Designing a nanobody against a bacterial S4 domain protein

The target is a bacterial RNA-binding S4 domain-containing protein: MRQVIVESQEITLEALLKWSGITPTGGQAKRLIQSGMVEVNSIIETRRGRKLVPGDIVHIINTDETIQVVRR

The starting nanobody, numbered sequentially along its chain, is: EVKLVESGGGLVQPGGSLRLSCAASGSNSNMLLMGWYRQTPGKQRDLVADIFPGGSAEYGDSVKGRFTISRDNTKNTVYLQMNSLKPEDTAVYYCYGFNARGREYWGQGTQVTVSS

A model of the two together, with the target as the first chain:
């Protein structure tokens, strides 16, 4: 599980995936989310604008990729 | 480093079929997206099809209904079944993918020629 540090109180799910380098582009992050391949706290999330806060766990289904959102 | 190795290209008559395969190998070869682009001389590479591990696929408009993409996640391999081939499908077909670290990879390409 890798950790992604957010400097603000929140980040959108799309921005997190782009910022963390899961996908090369925001458009690919949007596709990944809207296809139902992303879980937030073990629940499938299809909204690319889902706001994430420190402590949230993001998992990419059918991969070993899990990200914890953390605060500095 | 990851290598993408294509196979299955060749010469086929109009209306025929071909099946392309592309295997990803090497360190960190687990790909998030895999797919195919094609290029004719003097043109940009165009999306043919791509697919995520869960089966969500996208197709170029000119191939919808004729081509089917699939993948075997355990072998890091993507397949393109090309049916009802037309002369305008003649191109070099490139395997493409990126891993969950955002690194993109391209194969060397395989020639598909559709001609009488």

All structures and binding outcomes here are computed predictions, and none is measured in an assay.

Problem: True or false: swapping the binder's P to A at position 53 costs it some predicted binding.

Solution: False; predicted binding improves. P53, in CDR2, rests against target M37, while alanine only grazes it. Less contact does not explain a gain, though shedding proline's rigid ring may let the loop settle more comfortably. This becomes the working design.

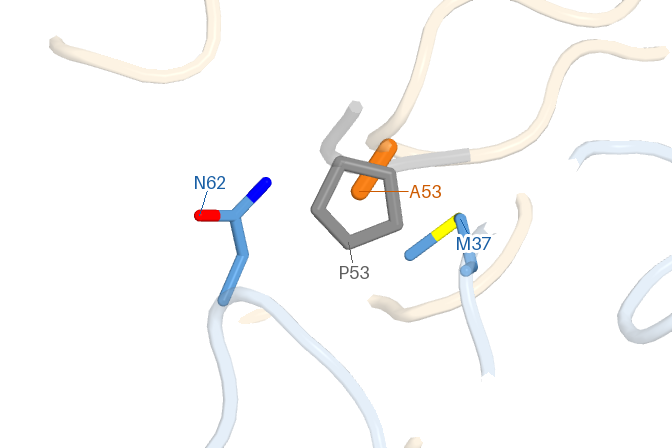
P to A at position 53 near target M37 and N62, with the old side chain gray, the new one orange and target residues blue. Each close-up shows one of several predicted models, with close polar atoms joined by dashes; some don't hold up in repeat predictions, and the text doesn't count them.

Problem: Does swapping L to M at position 32, F to W at 52 and G to P at 102 cost us any binding?

Solution: Yes, a great deal of predicted binding is lost, and the model cannot place the binder reliably. Before the swaps, binder L32 in CDR1 meets the target's own L32, F52 covers target R31, L32 and M37, and G102 in CDR3 forms a backbone hydrogen bond with target G21. Tryptophan adds bulk and proline removes a backbone NH, but we cannot single out either. The working design stays.

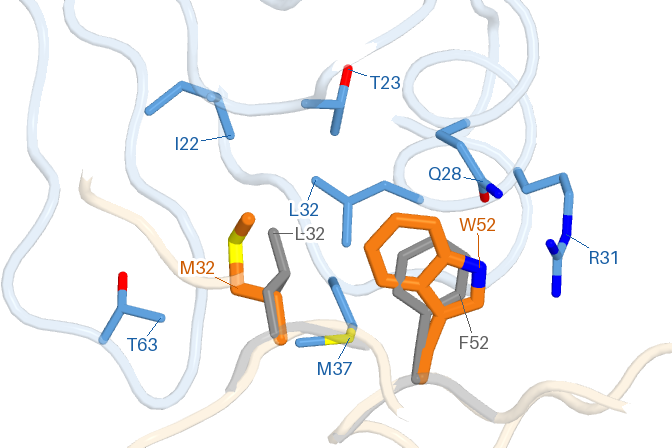
F to W at 52 and L to M at 32, overlaid on the earlier pose near target R31, L32 and M37.

Problem: Does A to S at position 100 weaken the interaction with the target?

Solution: No, the predicted interaction is essentially unaffected. In CDR3, A100 sits against target E65, and serine keeps that contact while adding a hydrogen bond. The new bond may only repay the cost of taking both groups away from water. We keep alanine for now.

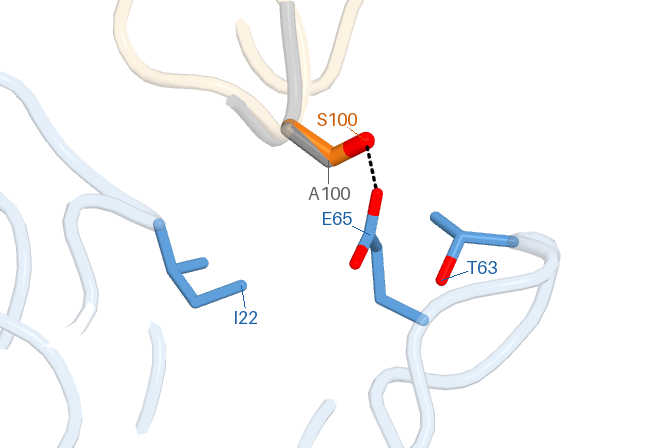
A to S at position 100, with target I22, T63 and E65.

Problem: Can you tell me whether F to L at position 98 loses or gains affinity relative to the working design?

Solution: It loses a lot of predicted affinity. The F98 ring in CDR3 spans target T23, P24 and Q28, whereas leucine reaches only P24. Binder A100 picks up target T63, but binder R101 stops packing against target E65. Being hydrophobic is apparently not enough here, and the broad ring seems to matter. F98 stays.

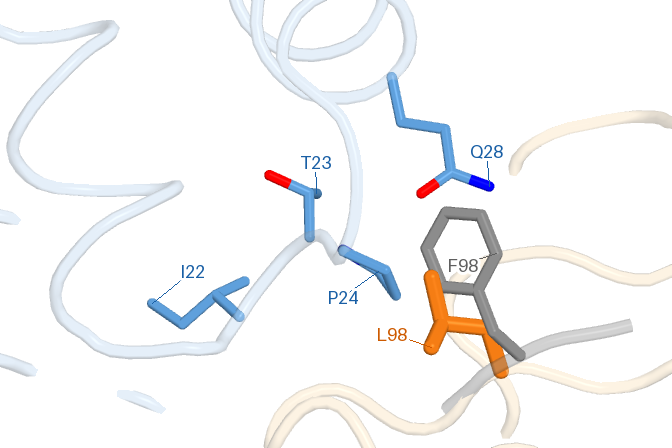
F to L at position 98, with target T23, P24 and Q28.

Problem: Say whether L to V at position 32, F to V at 98 and R to F at 101 together hurt or help binding.

Solution: They hurt predicted binding badly, leaving no dependable pose. The valines shorten two side chains that touch the target, and phenylalanine cannot replace the salt bridge from binder R101 to target E65. Shrinking position 98 has already proved costly, though any of the three could contribute. We drop them all.

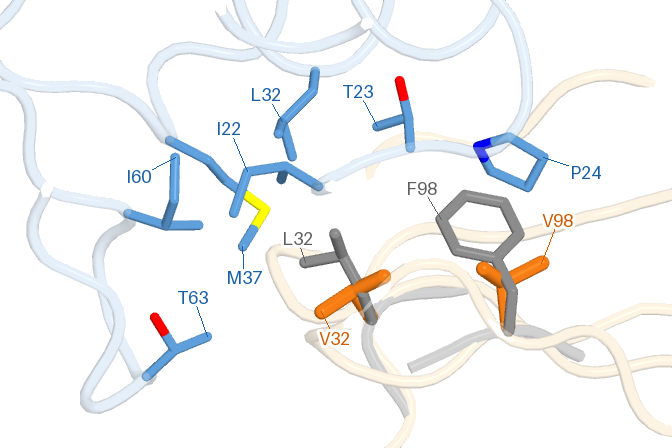
L to V at 32 and F to V at 98, overlaid on the earlier pose near target T23, P24 and L32.

Problem: True or false: G to S at position 102 costs the binder some binding.

Solution: True, predicted binding is lost. Serine preserves the backbone hydrogen bond with target G21, adds hydrogen bonds to the backbone of target G21 and T23, and touches P24. These extra contacts do not explain the loss. Perhaps the loop needs a shape that glycine adopts more easily, so we keep G102.

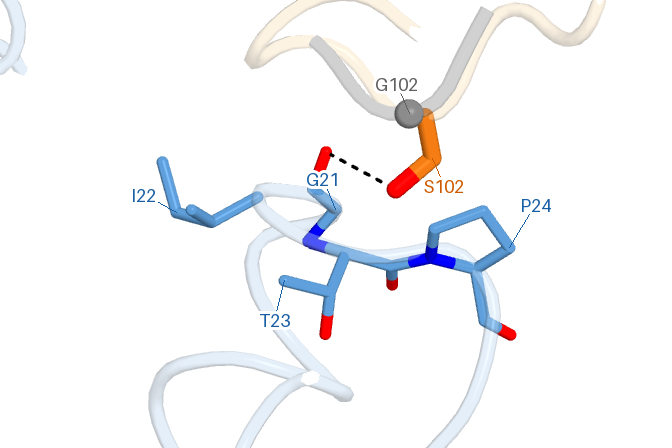
G to S at position 102, with target G21, T23 and P24.

Problem: Does swapping G to E at position 54, F to R at 98 and G to D at 102 cost us anything?

Solution: Yes, predicted binding falls steeply, and no trustworthy pose emerges. G54 in CDR2 skims target M37, F98 lies across target T23, P24 and Q28, and G102 pairs with the target backbone. All three swaps bring charge to uncharged partners, which may be part of the trouble. None is carried forward.

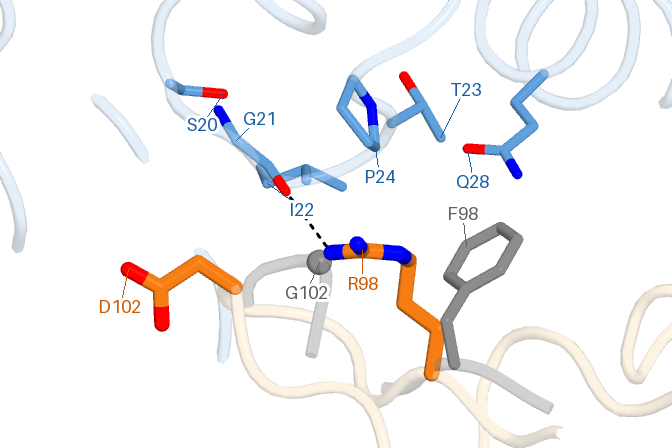
F to R at 98 and G to D at 102, with target G21, T23, P24 and Q28.

Problem: Does G to N at position 102 weaken the interaction?

Solution: Yes, it weakens the predicted interaction. Asparagine holds the backbone bond to target G21 and also presses against that residue. Elsewhere, binder S56 and A100 gain contacts with target R31 and I22, respectively, but F98 loses target Q28 and E104 loses target P24. A side chain here seems to nudge the binder out of its fit, and glycine stays.

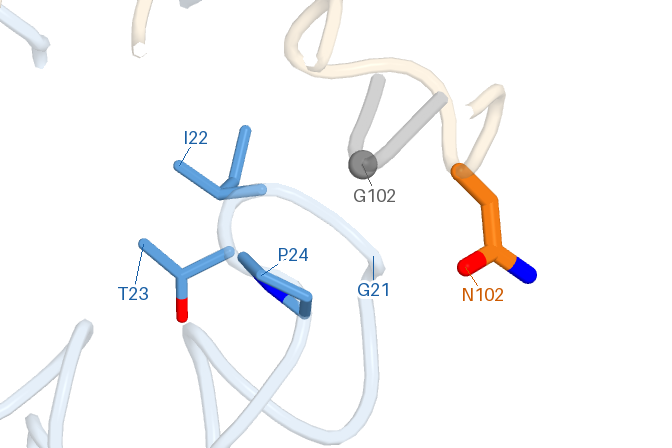
G to N at position 102, with target G21, I22 and P24.

Problem: Does a design with F to T at position 52, E to I at 58 and A to S at 100 lose or gain affinity?

Solution: It gains predicted affinity. T52 keeps only target M37 of phenylalanine's three partners. I58, also in CDR2, gives up a salt bridge to target R31 but still lies against it, and S100 hydrogen bonds to target E65. Binder S56 now bonds to target R31 through both backbone and side chain, and Y96 bonds to target Q28, while R101 packs less against target E65.

A smaller residue at 52 may let the binder seat differently. The swap at 100 was neutral alone, which hints at the CDR2 pair, but neither of those is tested separately. All three enter the working design.

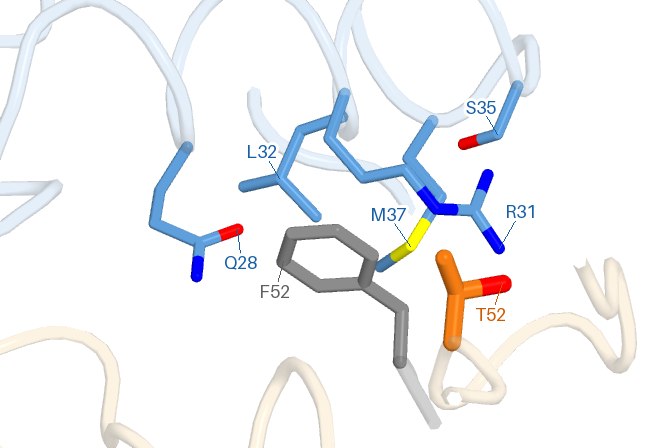
F to T at position 52, with target R31, L32 and M37.

Problem: Say whether D to Q at position 50, S to N at 56 and S to G at 100 hurt or help.

Solution: They hurt, with far poorer predicted binding and no reliable placement. The swaps remove the charge behind binder D50's salt bridge to target R31, alter S56's bonding to that same arginine, and delete the hydroxyl that reaches target E65. Disturbing two partners of R31 is a plausible cause, though not an isolated one. We discard this design.

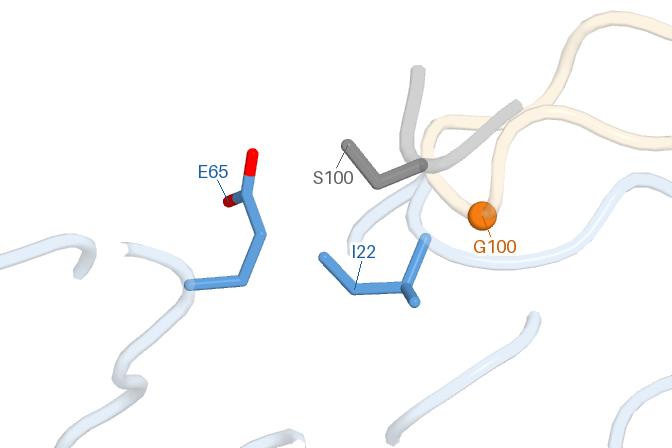
S to G at position 100, overlaid on the earlier pose near target I22 and E65.

Problem: True or false: L to A at position 32 costs the binder some binding.

Solution: True, and the predicted loss is large, with no convincing pose left. Binder L32 nestles against target L32, and alanine is probably too short to make that hydrophobic contact. As a lone swap, this is direct evidence that the model depends on the leucine, which we keep.

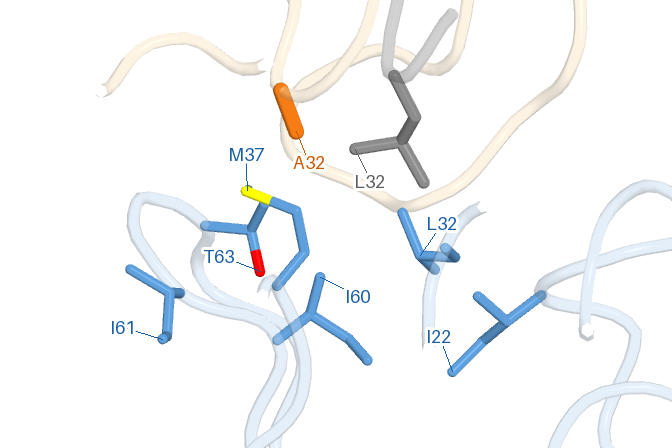
L to A at position 32, with target I22, L32 and I60.

Problem: Does swapping L to V at position 33, A to V at 53 and F to H at 98 cost us any binding?

Solution: Yes, predicted binding drops sharply. In CDR1, L33 leans on target R31, but valine only brushes target Q28 and L32. V53 makes glancing contacts around target M37. H98 retains target T23, P24 and Q28 and adds a hydrogen bond to Q28, yet misses target L32, which F98 now reaches.

The contact between the two L32 residues also goes, as do hydrogen bonds from binder S56 to target R31 and binder G102 to target I22. The damage is spread out, and we keep none of these swaps.

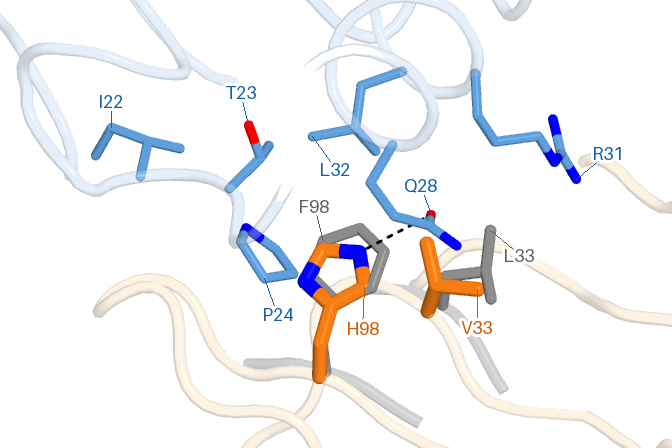
F to H at 98 and L to V at 33, with target P24, Q28, R31 and L32.

Problem: Does combining L to Y at position 32, L to I at 33 and I to Y at 51 weaken the interaction?

Solution: Yes, the predicted interaction is much weaker. Y32 reaches target I22, I60 and T63 as well as L32, and I33 adds target L32 to R31. Binder D50 also packs closer to target R31. However, Y51 loses isoleucine's faint touch on that arginine, and binder S100 lets go of target E65. The extra bulk may displace CDR3 or strain the nanobody itself. The working design stands.

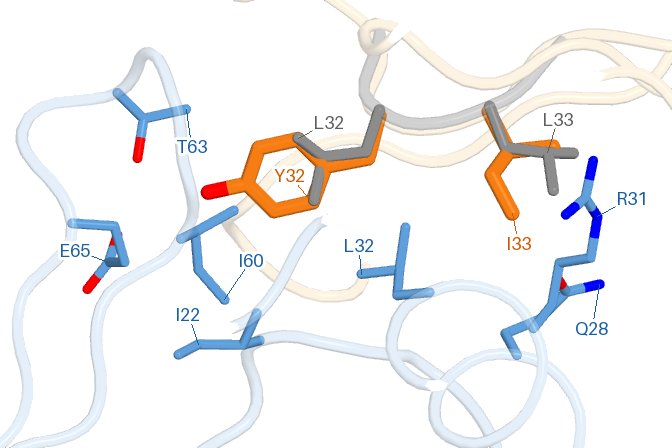
L to Y at 32 and L to I at 33, with target I22, R31, L32 and I60.

Problem: Can you tell me whether T to H at position 52 loses or gains affinity?

Solution: It loses much of its predicted affinity, and the pose becomes uncertain. T52 fits against target M37, and a polar ring may suit that spot poorly. Size is unlikely to be the whole story, since earlier designs hold a pose with phenylalanine here. We retain threonine.

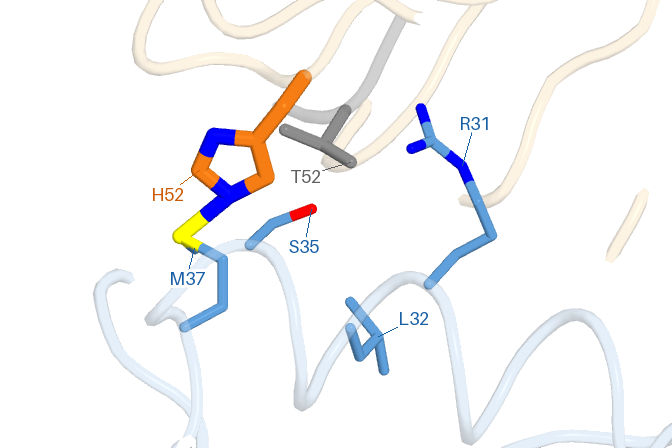
T to H at position 52, overlaid on the earlier pose near target R31, S35 and M37.

Problem: Say whether G to I at position 54 hurts or helps.

Solution: It helps predicted binding. Where glycine hardly reaches target M37, isoleucine packs against both G36 and M37, and binder D50 adds packing to its salt bridge with target R31. The hydrophobic side chain probably covers surface that was going unused. I54 joins the working design.

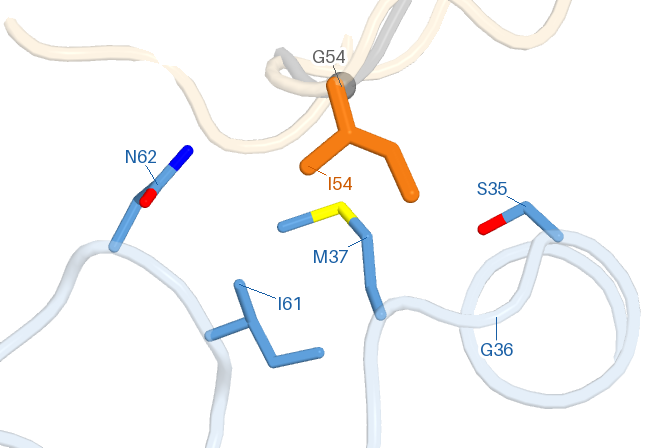
G to I at position 54, with target G36 and M37.

Problem: True or false: L to P at position 33 costs the binder some binding.

Solution: True; the predicted loss is severe, and the model finds no firm pose. Proline removes the leucine side chain that supports target R31. It may also distort the backbone next to the binder's important L32. We leave L33 in place.

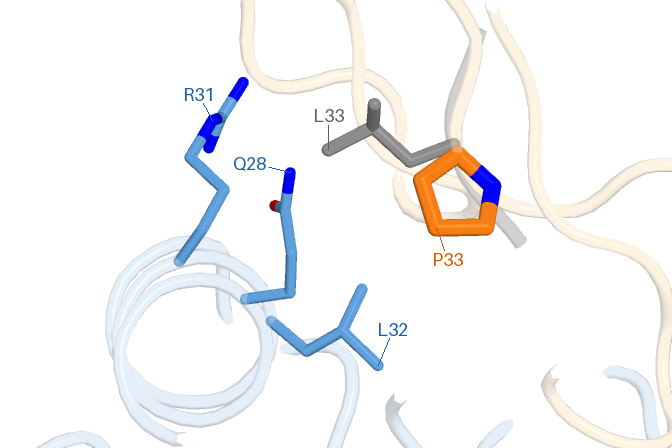
L to P at position 33, overlaid on the earlier pose near target Q28, R31 and L32.

Problem: Does G to F at position 102 cost us anything in binding?

Solution: Yes, a large share of predicted binding. Glycine's backbone bonds to target G21 and I22 give way to a ring lying on target I22, I60, T63 and E65. Binder L32 moves from target L32 to T63, and E104 gains a bond to target Q28, while L33 loses its packing and S56 its side-chain bond on target R31. The ring seems to force a different, poorer fit. G102 stays.

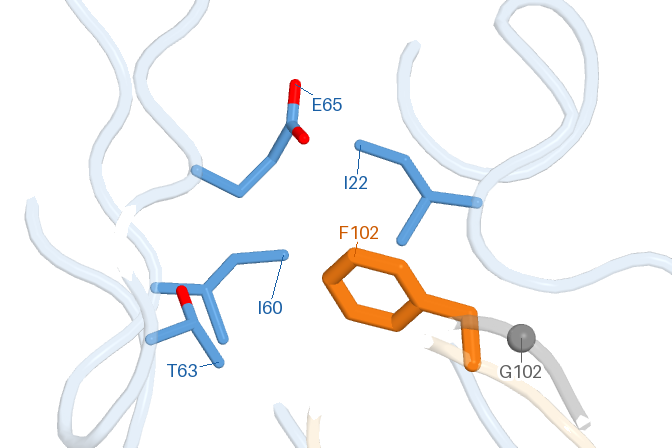
G to F at position 102, with the old binder overlaid on the new pose near target I22, I60, T63 and E65.

Problem: Does S to W at position 56 weaken the interaction?

Solution: Yes, it weakens in the prediction. Tryptophan keeps the backbone hydrogen bond to target R31 and the contact with target S35, but loses serine's side-chain bond to R31. The larger ring finds no new partner to make up for it, which probably explains the loss. We keep S56.

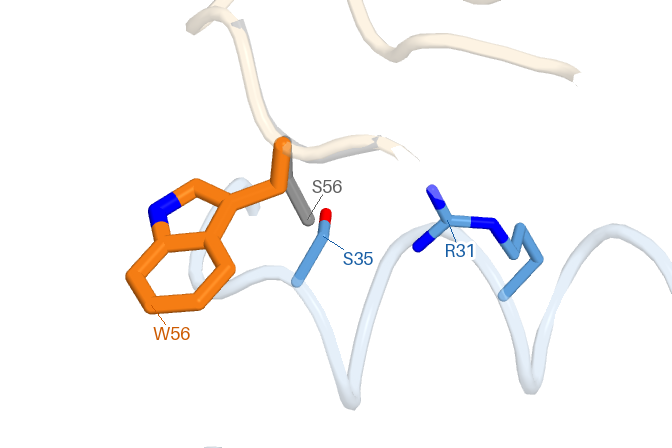
S to W at position 56, with target R31 and S35.

The best design overall carries P to A at 53, F to T at 52, E to I at 58, A to S at 100 and G to I at 54. It has a confidently modelled interface and far better predicted binding than the start.

Its sequence is: EVKLVESGGGLVQPGGSLRLSCAASGSNSNMLLMGWYRQTPGKQRDLVADITAIGSAIYGDSVKGRFTISRDNTKNTVYLQMNSLKPEDTAVYYCYGFNSRGREYWGQGTQVTVSS

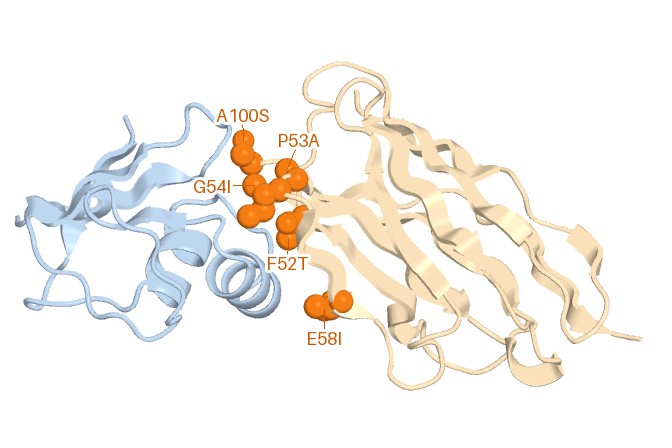
The whole final complex, with the target pale blue, the binder pale orange and side chains that differ from the start as orange spheres.

The predictions favor a binder with leucine at 32 against target L32 and phenylalanine at 98 across target T23, P24, Q28 and L32. They favor surrounding target R31 with mixed chemistry: a negative charge at 50, a small hydroxyl at 56 and hydrophobic side chains at 33 and 58, although the residues at 50 and 58 are never tested alone. Near target M37, the preferred arrangement is threonine at 52, alanine at 53 and a larger hydrophobic isoleucine at 54.

In CDR3, the predictions favor glycine at 102, whose backbone pairs with target G21 and I22. Binder Y96 and E104 add contacts with target Q28 and P24, respectively, and position 100 accepts alanine or serine beside target E65. The swaps to avoid are those that shrink 32 or 98, put proline at 33, histidine at 52 or tryptophan at 56, or add a side chain at 102, even when they bring new contacts.